# Mutations of a minibinder against Blautia arginase

The starting design is a 65-residue minibinder that lays its first two helices across surface loops of arginase from Blautia.

Target sequence: MWDKTVIMNFSGIYPQEPFFQAQQGRWLDMTGMEGVNCYCTPEAEEAIQKQIKEMPLFGIHFLDSGNYHYLSKLWLKKIEEPFDLLVFDNHTDMQEAAFFGLLSCGSWVREVLDTNPELSKVCVTGPSKAAFSECDAQNRGITAVTAEELSQKKEETLERFLAGSSSPLYLSIDMDLLSREAARTNWDQGEVLLPQLLKMIRLAFVHRRILGADICGENPQDTAEMPRGEDLEINSRTTAGLWGCLAEEMEKQEAYEKECRSLDEKFLSGKQEKIRLELALKRYFSCRTWEKDKVRKEYGSYLSLRIRPAGEWLIQQRENRKLAVLLEDFQLQGAVLESLLLKAEKYQNTEAQIFLLQKKKEQQGFKEEGWEF

Starting design: NSRLVYFILDYLNFLARKSGNEEAKEAIKHAIYTSIGWSNGKVTTEEIVQVLKDTKEIIEEALKQ

Co-folded model of the target and the binder:
């Protein structure tokens, strides 16, 4: 994950934090760049876009303070497939841009909704119910996870958003979502604790293929009135937690995708039908939620012609839940059900016997209800 | 204070947009670009404060109409 970590140092804050002092990621020195603070000029936008062109989209991108949160727009432009966006923020970032269209940290979500042709759905997690009403989030197609819902430790709206599509997802994280115990930012902060944010991030990886993630919410500090040492330690510790969670989940996702490619290649090149059948069953039943429909369609055609040997294998391996799913997904003839029942008896699989008898009764009941000559 | 200047500019932009007045819109555009110069060290704090005051006055006059 080190080679996929990008650090965009605009304010000079990052070298002062212990986590970043030890970090081996890819550093971009932006400290001398003009036209970037809260507003991003077209010239600065173009210059920054060039600098991230060769940087990995799949990875962890550090964007400095919330003043630069608009940089998420530039990372999103690297996505070349339909996708959804999940924003963790104390603010909606749905302010109207200046009438002449200048990009800002407070308007970037509205701008990507209006301008990114690949962006489909947006979820914003953290703002108050009132803040969502002020930007008319519902009529603009934004799924709103309110501060009020989060304060009740409820993530039901977020889970519905995540489960409602199989589209890949980009994560944009502003630490100002967090309470002052967990983050010290230069913007108004929420009340979320770090364990809850980490839980929501992991939930996103359960439901969706993650394209990349970015993190902002540092405090560049305009004055020296507050203790910087305490703020630096708090932000460094929380950043280490966020980086560690994201890195772990991204590595698990990469390993899963590599294994799936390997299985698919072995299936396509395989000459032994028993091995191909076992590979197909493995892919059919072990796929992640977000590719389930695709995998079931592609391997389902293969399995539909081989239901008898597939069912026998599952009975022999005592995979009775998978057997039930197989029988739900495919309409079986009575001869196939009888064959599987004999195999369940042979292998002394009582649970499968009971299930197959129930299935046979349902099928026989439909015949009795259907027709009299 | 960059954050305070941003909030003032956002509020003035809202008022200029509500006014529909072209002079008010040009005033807020000038103020925003002045703030960019301020962030780059090319405009003094005294200058940006004066521009914010002037911009507010233009916008308030436009809203009276």
């Amino acid at each position: 994950m080190w080679d996929k970590t990008v650090i965009m140092n605009f304010s000079g804050i990052y070298p002062q934090e212990p986590f970043f002092q030890a970090q081996q990621g890819r550093w971009l020195d932006m400290t001398g760049m003009e036209g970037v603070n809260c507003y991003c000029t077209p010239e600065a936008e173009e210059a920054i876009q060039k600098q991230i062109k060769e940087m990995p989209l799949f990875g962890i991108h550090f964007l400095d303070s919330g003043n630069y949160h608009y940089l998420s727009k530039l990372w999103l432009k690297k996505i070349e497939e339909p996708f959804d966006l999940l924003v963790f923020d104390n603010h909606t970032d749905m302010q109207e841009a200046a009438f002449f269209g200048l990009l800002s940290c407070g308007s970037w979500v509205r701008e990507v909704l209006d301008t990114n042709p690949e962006l489909s759905k947006v979820c914003v997690t953290g703002p108050s119910k009132a803040a969502f009403s002020e930007c008319d989030a519902q009529n603009r197609g934004i799924t709103a996870v309110t501060a009020e819902e989060l304060s009740q430790k409820k993530e039901e709206t977020l889970e519905r958003f995540l489960a409602g599509s199989s589209s890949p997802l980009y994560l944009s994280i502003d630490m100002d979502l967090l309470s002052r115990e967990a983050a010290r930012t230069n913007w108004d902060q929420g009340e979320v604790l770090l364990p809850q944010l980490l839980k929501m991030i992991r939930l996103a990886f359960v439901h969706r293929r993650i394209l990349g993630a970015d993190i902002c919410g540092e405090n560049p500090q305009d004055t020296a009135e507050m203790p910087r040492g305490e703020d630096l330690e708090i932000n460094s510790r929380t950043t280490a937690g966020l980086w560690g969670c994201l890195a772990e989940e991204m590595e698990k996702q990469e390993a899963y995708e590599k294994e799936c490619r390997s299985l698919d290649e072995k299936f396509l090149s395989g000459k032994q039908e028993k091995i191909r059948l076992e590979l197909a069953l493995k892919r059919y039943f072990s796929c992640r939620t977000w590719e389930k429909d695709k995998v079931r369609k592609e391997y389902g055609s293969y399995l539909s012609l081989r239901i008898r040997p597939a069912g026998e294998w599952l009975i022999q391996q005592r995979e009775n839940r998978k057997l039930a799913v197989l029988l739900e997904d495919f309409q079986l003839q009575g001869a196939v059900l009888e064959s599987l029942l004999l195999k369940a008896e042979k292998y002394q699989n009582t649970e499968a016997q009971i299930f197959l008898l129930q299935k046979k009764k349902e099928q026989q009941g439909f015949k009795e209800e259907g027709w009299e000559f | 204070n960059s954050r305070l200047v941003y909030f003032i500019l956002d509020y003035l932009n809202f008022l200029a947009r509500k006014s529909g007045n072209e002079e008010a819109k040009e005033a807020i555009k000038h103020a925003i670009y002045t703030s960019i110069g301020w962030s780059n060290g090319k405009v003094t704090t005294e200058e940006i404060v004066q521009v914010l005051k002037d911009t507010k006055e233009i916008i308030e006059e436009a809203l009276k109409q």

On helix 1, binder Tyr6 nestles among target residues including Tyr39, Gln95, Ser104 and Trp187. Helix 2 runs from target Phe99 and Phe100 toward Asn37 and Glu34. All structures and binding effects described here are computed, not measured. Each candidate is made from and compared with the current lead, initially the starting design.

## Leu9 to Tyr and Ile28 to Tyr

Binder Leu9 on helix 1 rests against target Tyr39, and binder Ile28 on helix 2 against target Phe99. With both mutated, predicted binding is greatly reduced. The candidate cannot be placed reliably; crowding by either larger ring is possible.

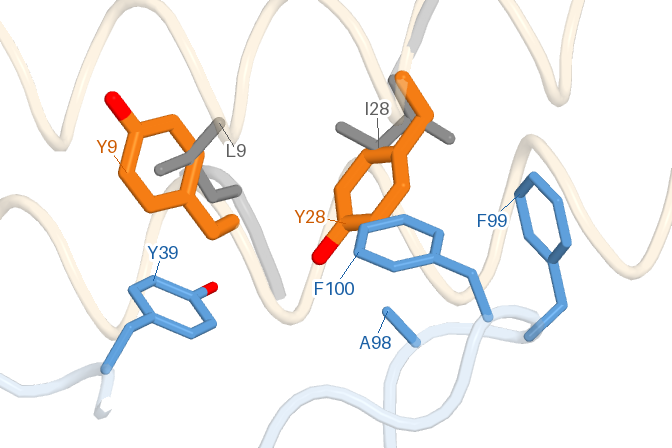
Leu9 to Tyr and Ile28 to Tyr are overlaid on the lead's pose near target Tyr39 and Phe99, with old side chains gray, new ones orange and target residues blue. In every panel, a dashed line is a polar contact in that particular model; the text follows the consensus of the predictions, so the two can differ.

## Glu26 to Ile

Binder Glu26 on helix 2 only grazes target Phe99. Isoleucine underperforms badly in silico. Its binding geometry is uncertain, and so marginal a contact does not explain the loss.

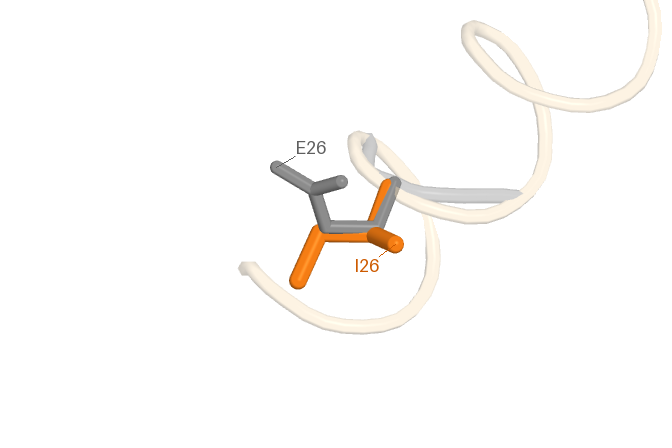
Glu26 to Ile is overlaid on the lead's pose, with no target residue close enough to draw.

## Asn13 to Tyr

On helix 1, binder Asn13 brushes the target loop from Glu96 to Phe99. The modelled interaction gets weaker with tyrosine. No dependable arrangement emerges, perhaps because the ring is too large here.

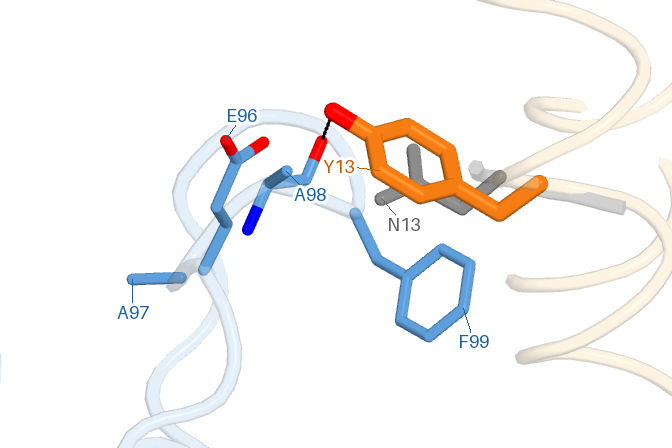
Asn13 to Tyr is shown beside target Glu96 through Phe99.

## Arg3 to Leu and Tyr6 to Leu

Binder Arg3 touches target Trp187 and hydrogen-bonds to the Asn186 backbone, while binder Tyr6 bonds to target Gln95, Ser104 and the Gly106 backbone. The predicted effect of the two leucines is strongly negative. Placement becomes unreliable, plausibly because leucine side chains cannot form these bonds, though neither mutation is tested alone.

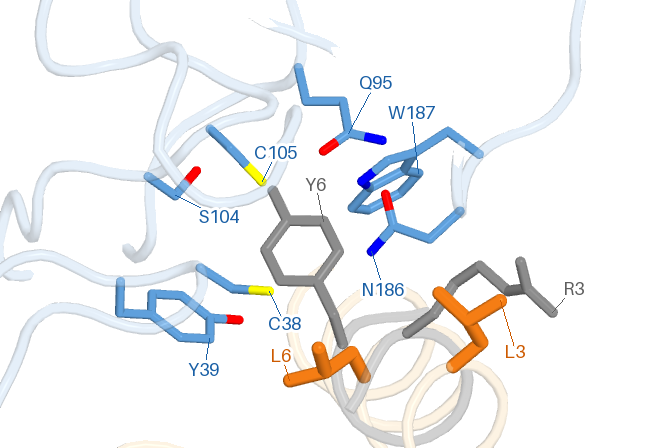
Arg3 to Leu and Tyr6 to Leu are overlaid on the lead's pose near target Gln95, Ser104 and Trp187.

## Lys42 to Ile

Binder Lys42, in the loop after helix 2, forms a salt bridge with target Glu34. Isoleucine sharply reduces predicted binding. The complex is poorly defined, and losing the charge pair is a likely cause.

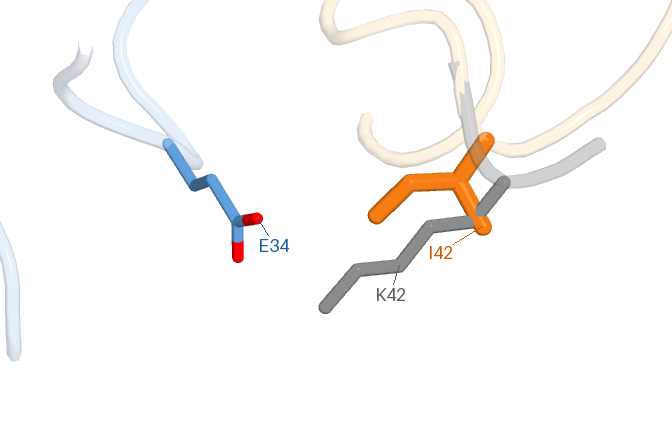
Lys42 to Ile is shown with target Glu34.

## Asp10 to Gln

Binder Asp10 on helix 1 hydrogen-bonds to target Gln95. Glutamine improves predicted binding, and this candidate becomes the current lead. It keeps that bond and adds others to target Tyr39 and the Glu96 backbone, probably because the longer amide reaches farther and can donate as well as accept hydrogen bonds.

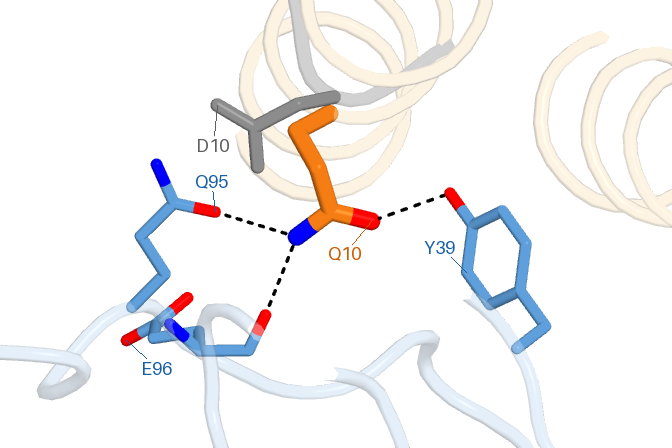
Asp10 to Gln is shown among target Tyr39, Gln95 and Glu96.

## Ser2 to Asn

At the start of helix 1, binder Ser2 hydrogen-bonds to target Asn37 and, through its own backbone, to target Asp222. Predicted binding is essentially unchanged, so serine stays. Asparagine touches Asn37 and bonds to Asp222, while gains and losses elsewhere appear to balance.

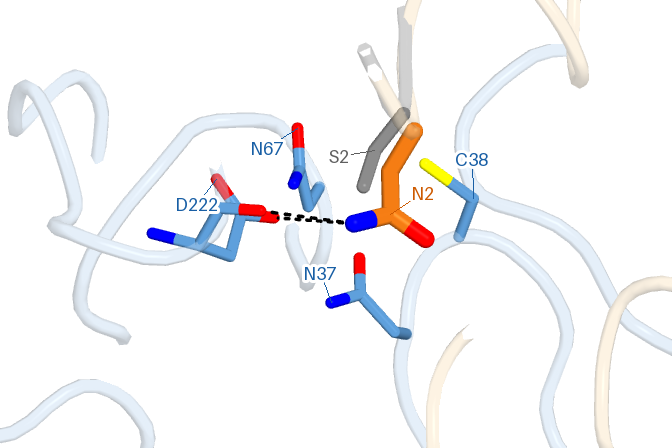
Ser2 to Asn is shown near target Asn37 and Asp222.

## Asn40 to His

Binder Asn40, late in helix 2, lies against target Glu34 and hydrogen-bonds to the Gly35 backbone. Histidine underperforms in silico. Both contacts persist, leaving the decline unexplained.

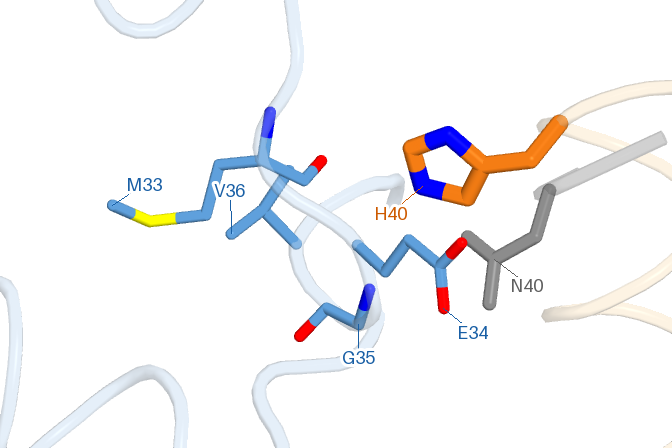
Asn40 to His is shown beside target Glu34 and Gly35.

## Lys25 to Met and Ser35 to Leu

On helix 2, binder Lys25 leans on target Phe99, and binder Ser35 skims target Tyr39. The modelled interaction gets much weaker. Both new side chains contact those rings, but binder Leu9 loses target Tyr39, and binder Asn13 and Arg17 lose bonds to the target Ala97 backbone. Together, the mutations may unsettle helix 1.

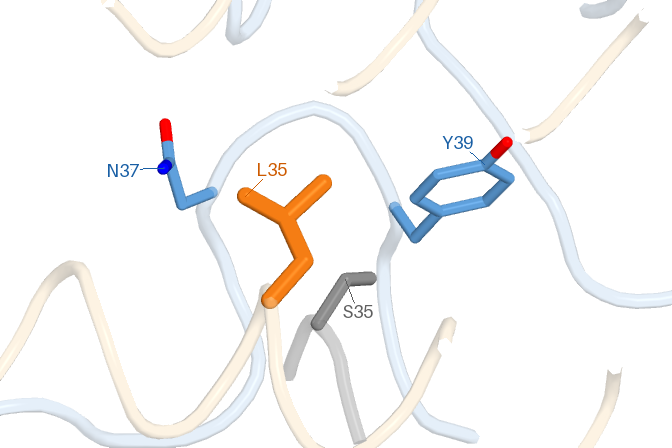
Ser35 to Leu is shown with target Asn37 and Tyr39.

## Ile32 to Met

Midway along helix 2, binder Ile32 contacts target Tyr39 and Phe100. The predicted effect of methionine is negative. It additionally reaches target Ala98 and Leu102, but binder Asn13 loses its contact with Ala98. A compact, branched side chain may fit better than a flexible one that touches more.

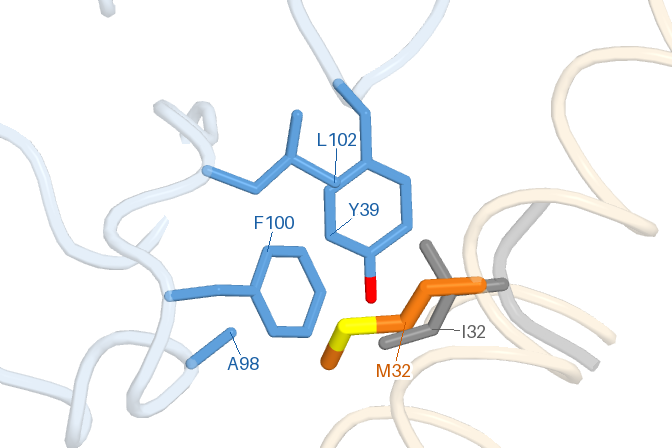
Ile32 to Met is shown among target Tyr39, Ala98, Phe100 and Leu102.

## Tyr33 to His

Binder Tyr33 on helix 2 sits against target Phe100. With histidine, predicted binding is greatly reduced. The binder's position becomes uncertain; a smaller, more polar ring probably covers the phenylalanine less well.

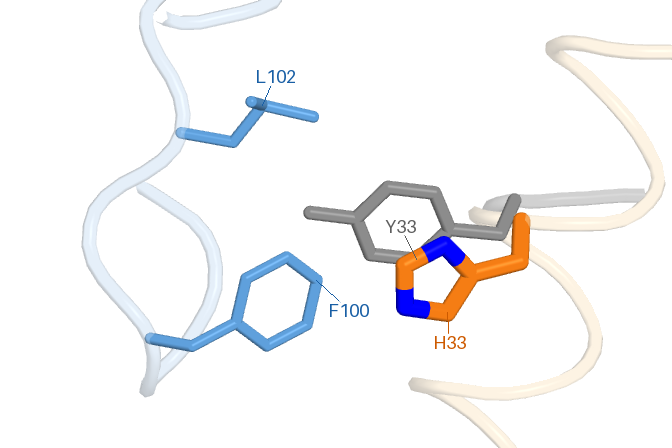
Tyr33 to His is overlaid on the lead's pose near target Phe100 and Leu102.

## Asn13 to Ile

In the current lead, binder Asn13 hydrogen-bonds to the target Ala97 backbone and touches Ala98. Isoleucine performs about equally in silico and is not retained. It keeps the Ala98 contact, and new packing, including binder Ala16 against target Phe99, may offset the lost bond.

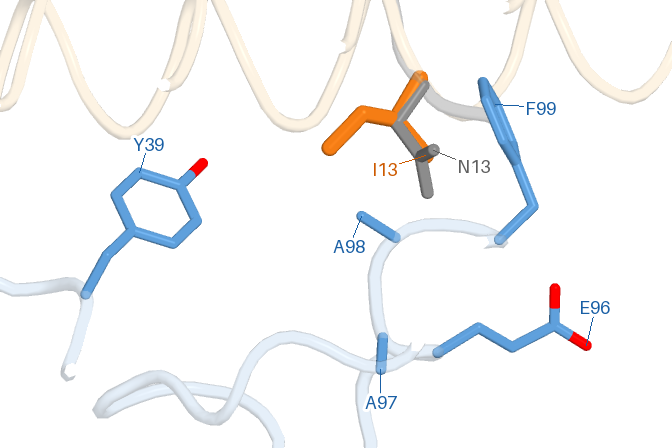
Asn13 to Ile is shown near target Ala97, Ala98 and Phe99.

## Asn40 to Asp

Binder Asn40 still meets target Glu34 and the Gly35 backbone. The aspartate candidate outperforms the current lead in silico and replaces it. The similarly sized side chain keeps both contacts but brings a negative charge close to Glu34, so the contacts do not explain the gain.

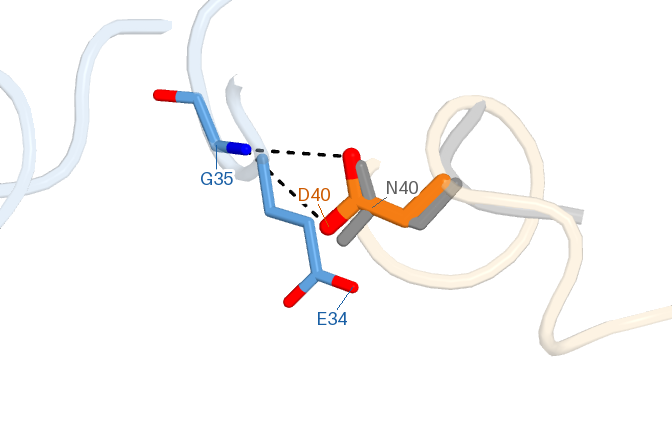
Asn40 to Asp is shown with target Glu34 and Gly35.

## Asp40 to Leu

Binder Asp40 now supplies the hydrogen bond to target Gly35, beside Glu34. Leucine makes the modelled interaction far weaker. It still touches Glu34, but the Gly35 bond disappears, as do bonds from binder Ser2 and Ser39 to target Asn37. This polar network seems to matter more than relieving charge repulsion.

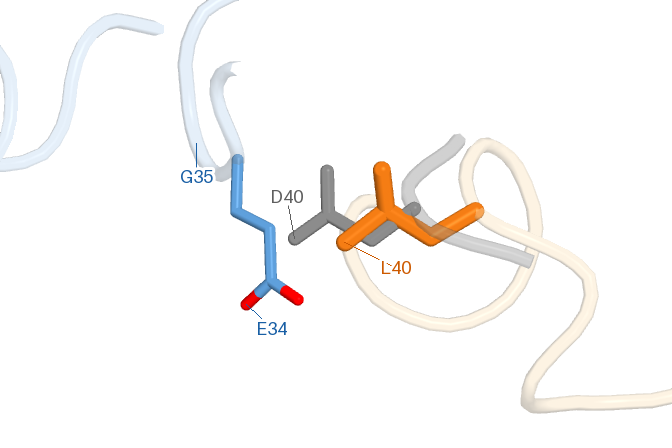
Asp40 to Leu is shown beside target Glu34 and Gly35.

## Phe7 to Arg and Ile28 to Leu

Binder Phe7 on helix 1 rests on target Trp187, and binder Ile28 on target Phe99. The predicted effect is positive, and both mutations enter the current lead. Arginine keeps the Trp187 contact and adds a salt bridge to target Asp188, whereas leucine makes no persistent target contact. The charge pair is a plausible reason, but neither mutation is isolated.

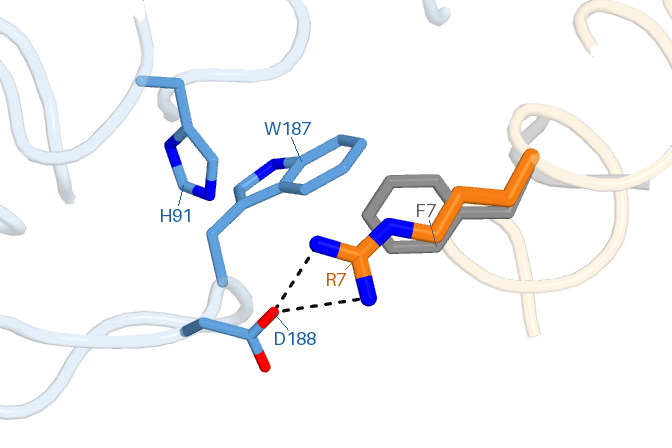
Phe7 to Arg is shown with target His91, Trp187 and Asp188.

## Ser39 to Ala

Binder Ser39 on helix 2 touches and hydrogen-bonds to target Asn37. Alanine leaves predicted binding about unchanged, and serine stays. The contact survives without the bond, suggesting that this bond alone contributes little.

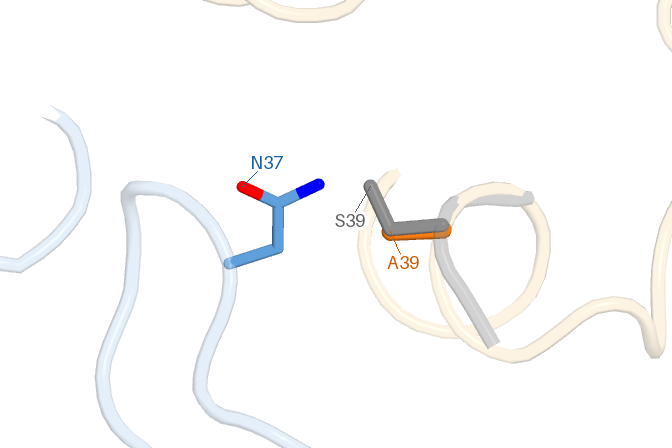
Ser39 to Ala is shown next to target Asn37.

## The design with Arg7, Gln10, Leu28 and Asp40

The best design in the series combines Phe7 to Arg, Asp10 to Gln, Ile28 to Leu and Asn40 to Asp. It far outperforms the starting design in silico, and its interface is predicted with confidence.

Final sequence: NSRLVYRILQYLNFLARKSGNEEAKEALKHAIYTSIGWSDGKVTTEEIVQVLKDTKEIIEEALKQ

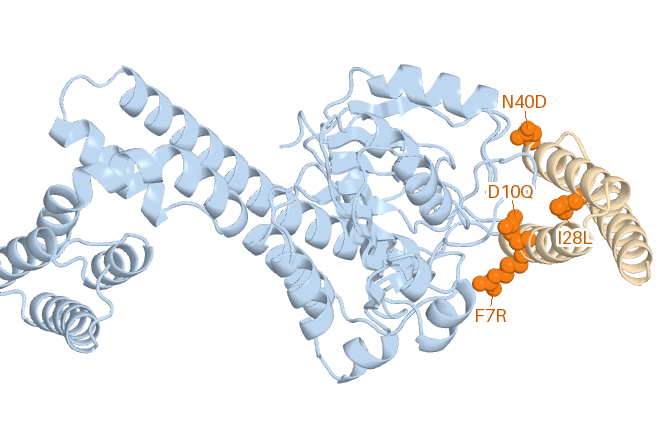
The whole final complex shows the target in pale blue and the binder in pale orange, with side chains that differ from the start as orange spheres.

On helix 1, the predictions favor keeping Tyr6 in its pocket and placing glutamine at position 10 to reach target Tyr39 and Gln95. Arginine at position 7, tested only alongside Leu28, complements target Trp187 and Asp188. On helix 2, they favor branched Ile32 and aromatic Tyr33 against target Phe100, then a small hydrogen-bonding residue, preferably aspartate, at position 40. Binder Lys42 supplies a positive partner for target Glu34.

Binder positions 2, 13 and 39 tolerate asparagine, isoleucine and alanine, respectively. The predictions disfavor the hydrophobic replacements tried at binder positions 26, 40 and 42, tyrosine at 13, and the paired mutations at 3 and 6, 9 and 28, and 25 and 35. Extra bulk or nonpolar contact is best avoided where it costs existing polar bonds or neighboring packing.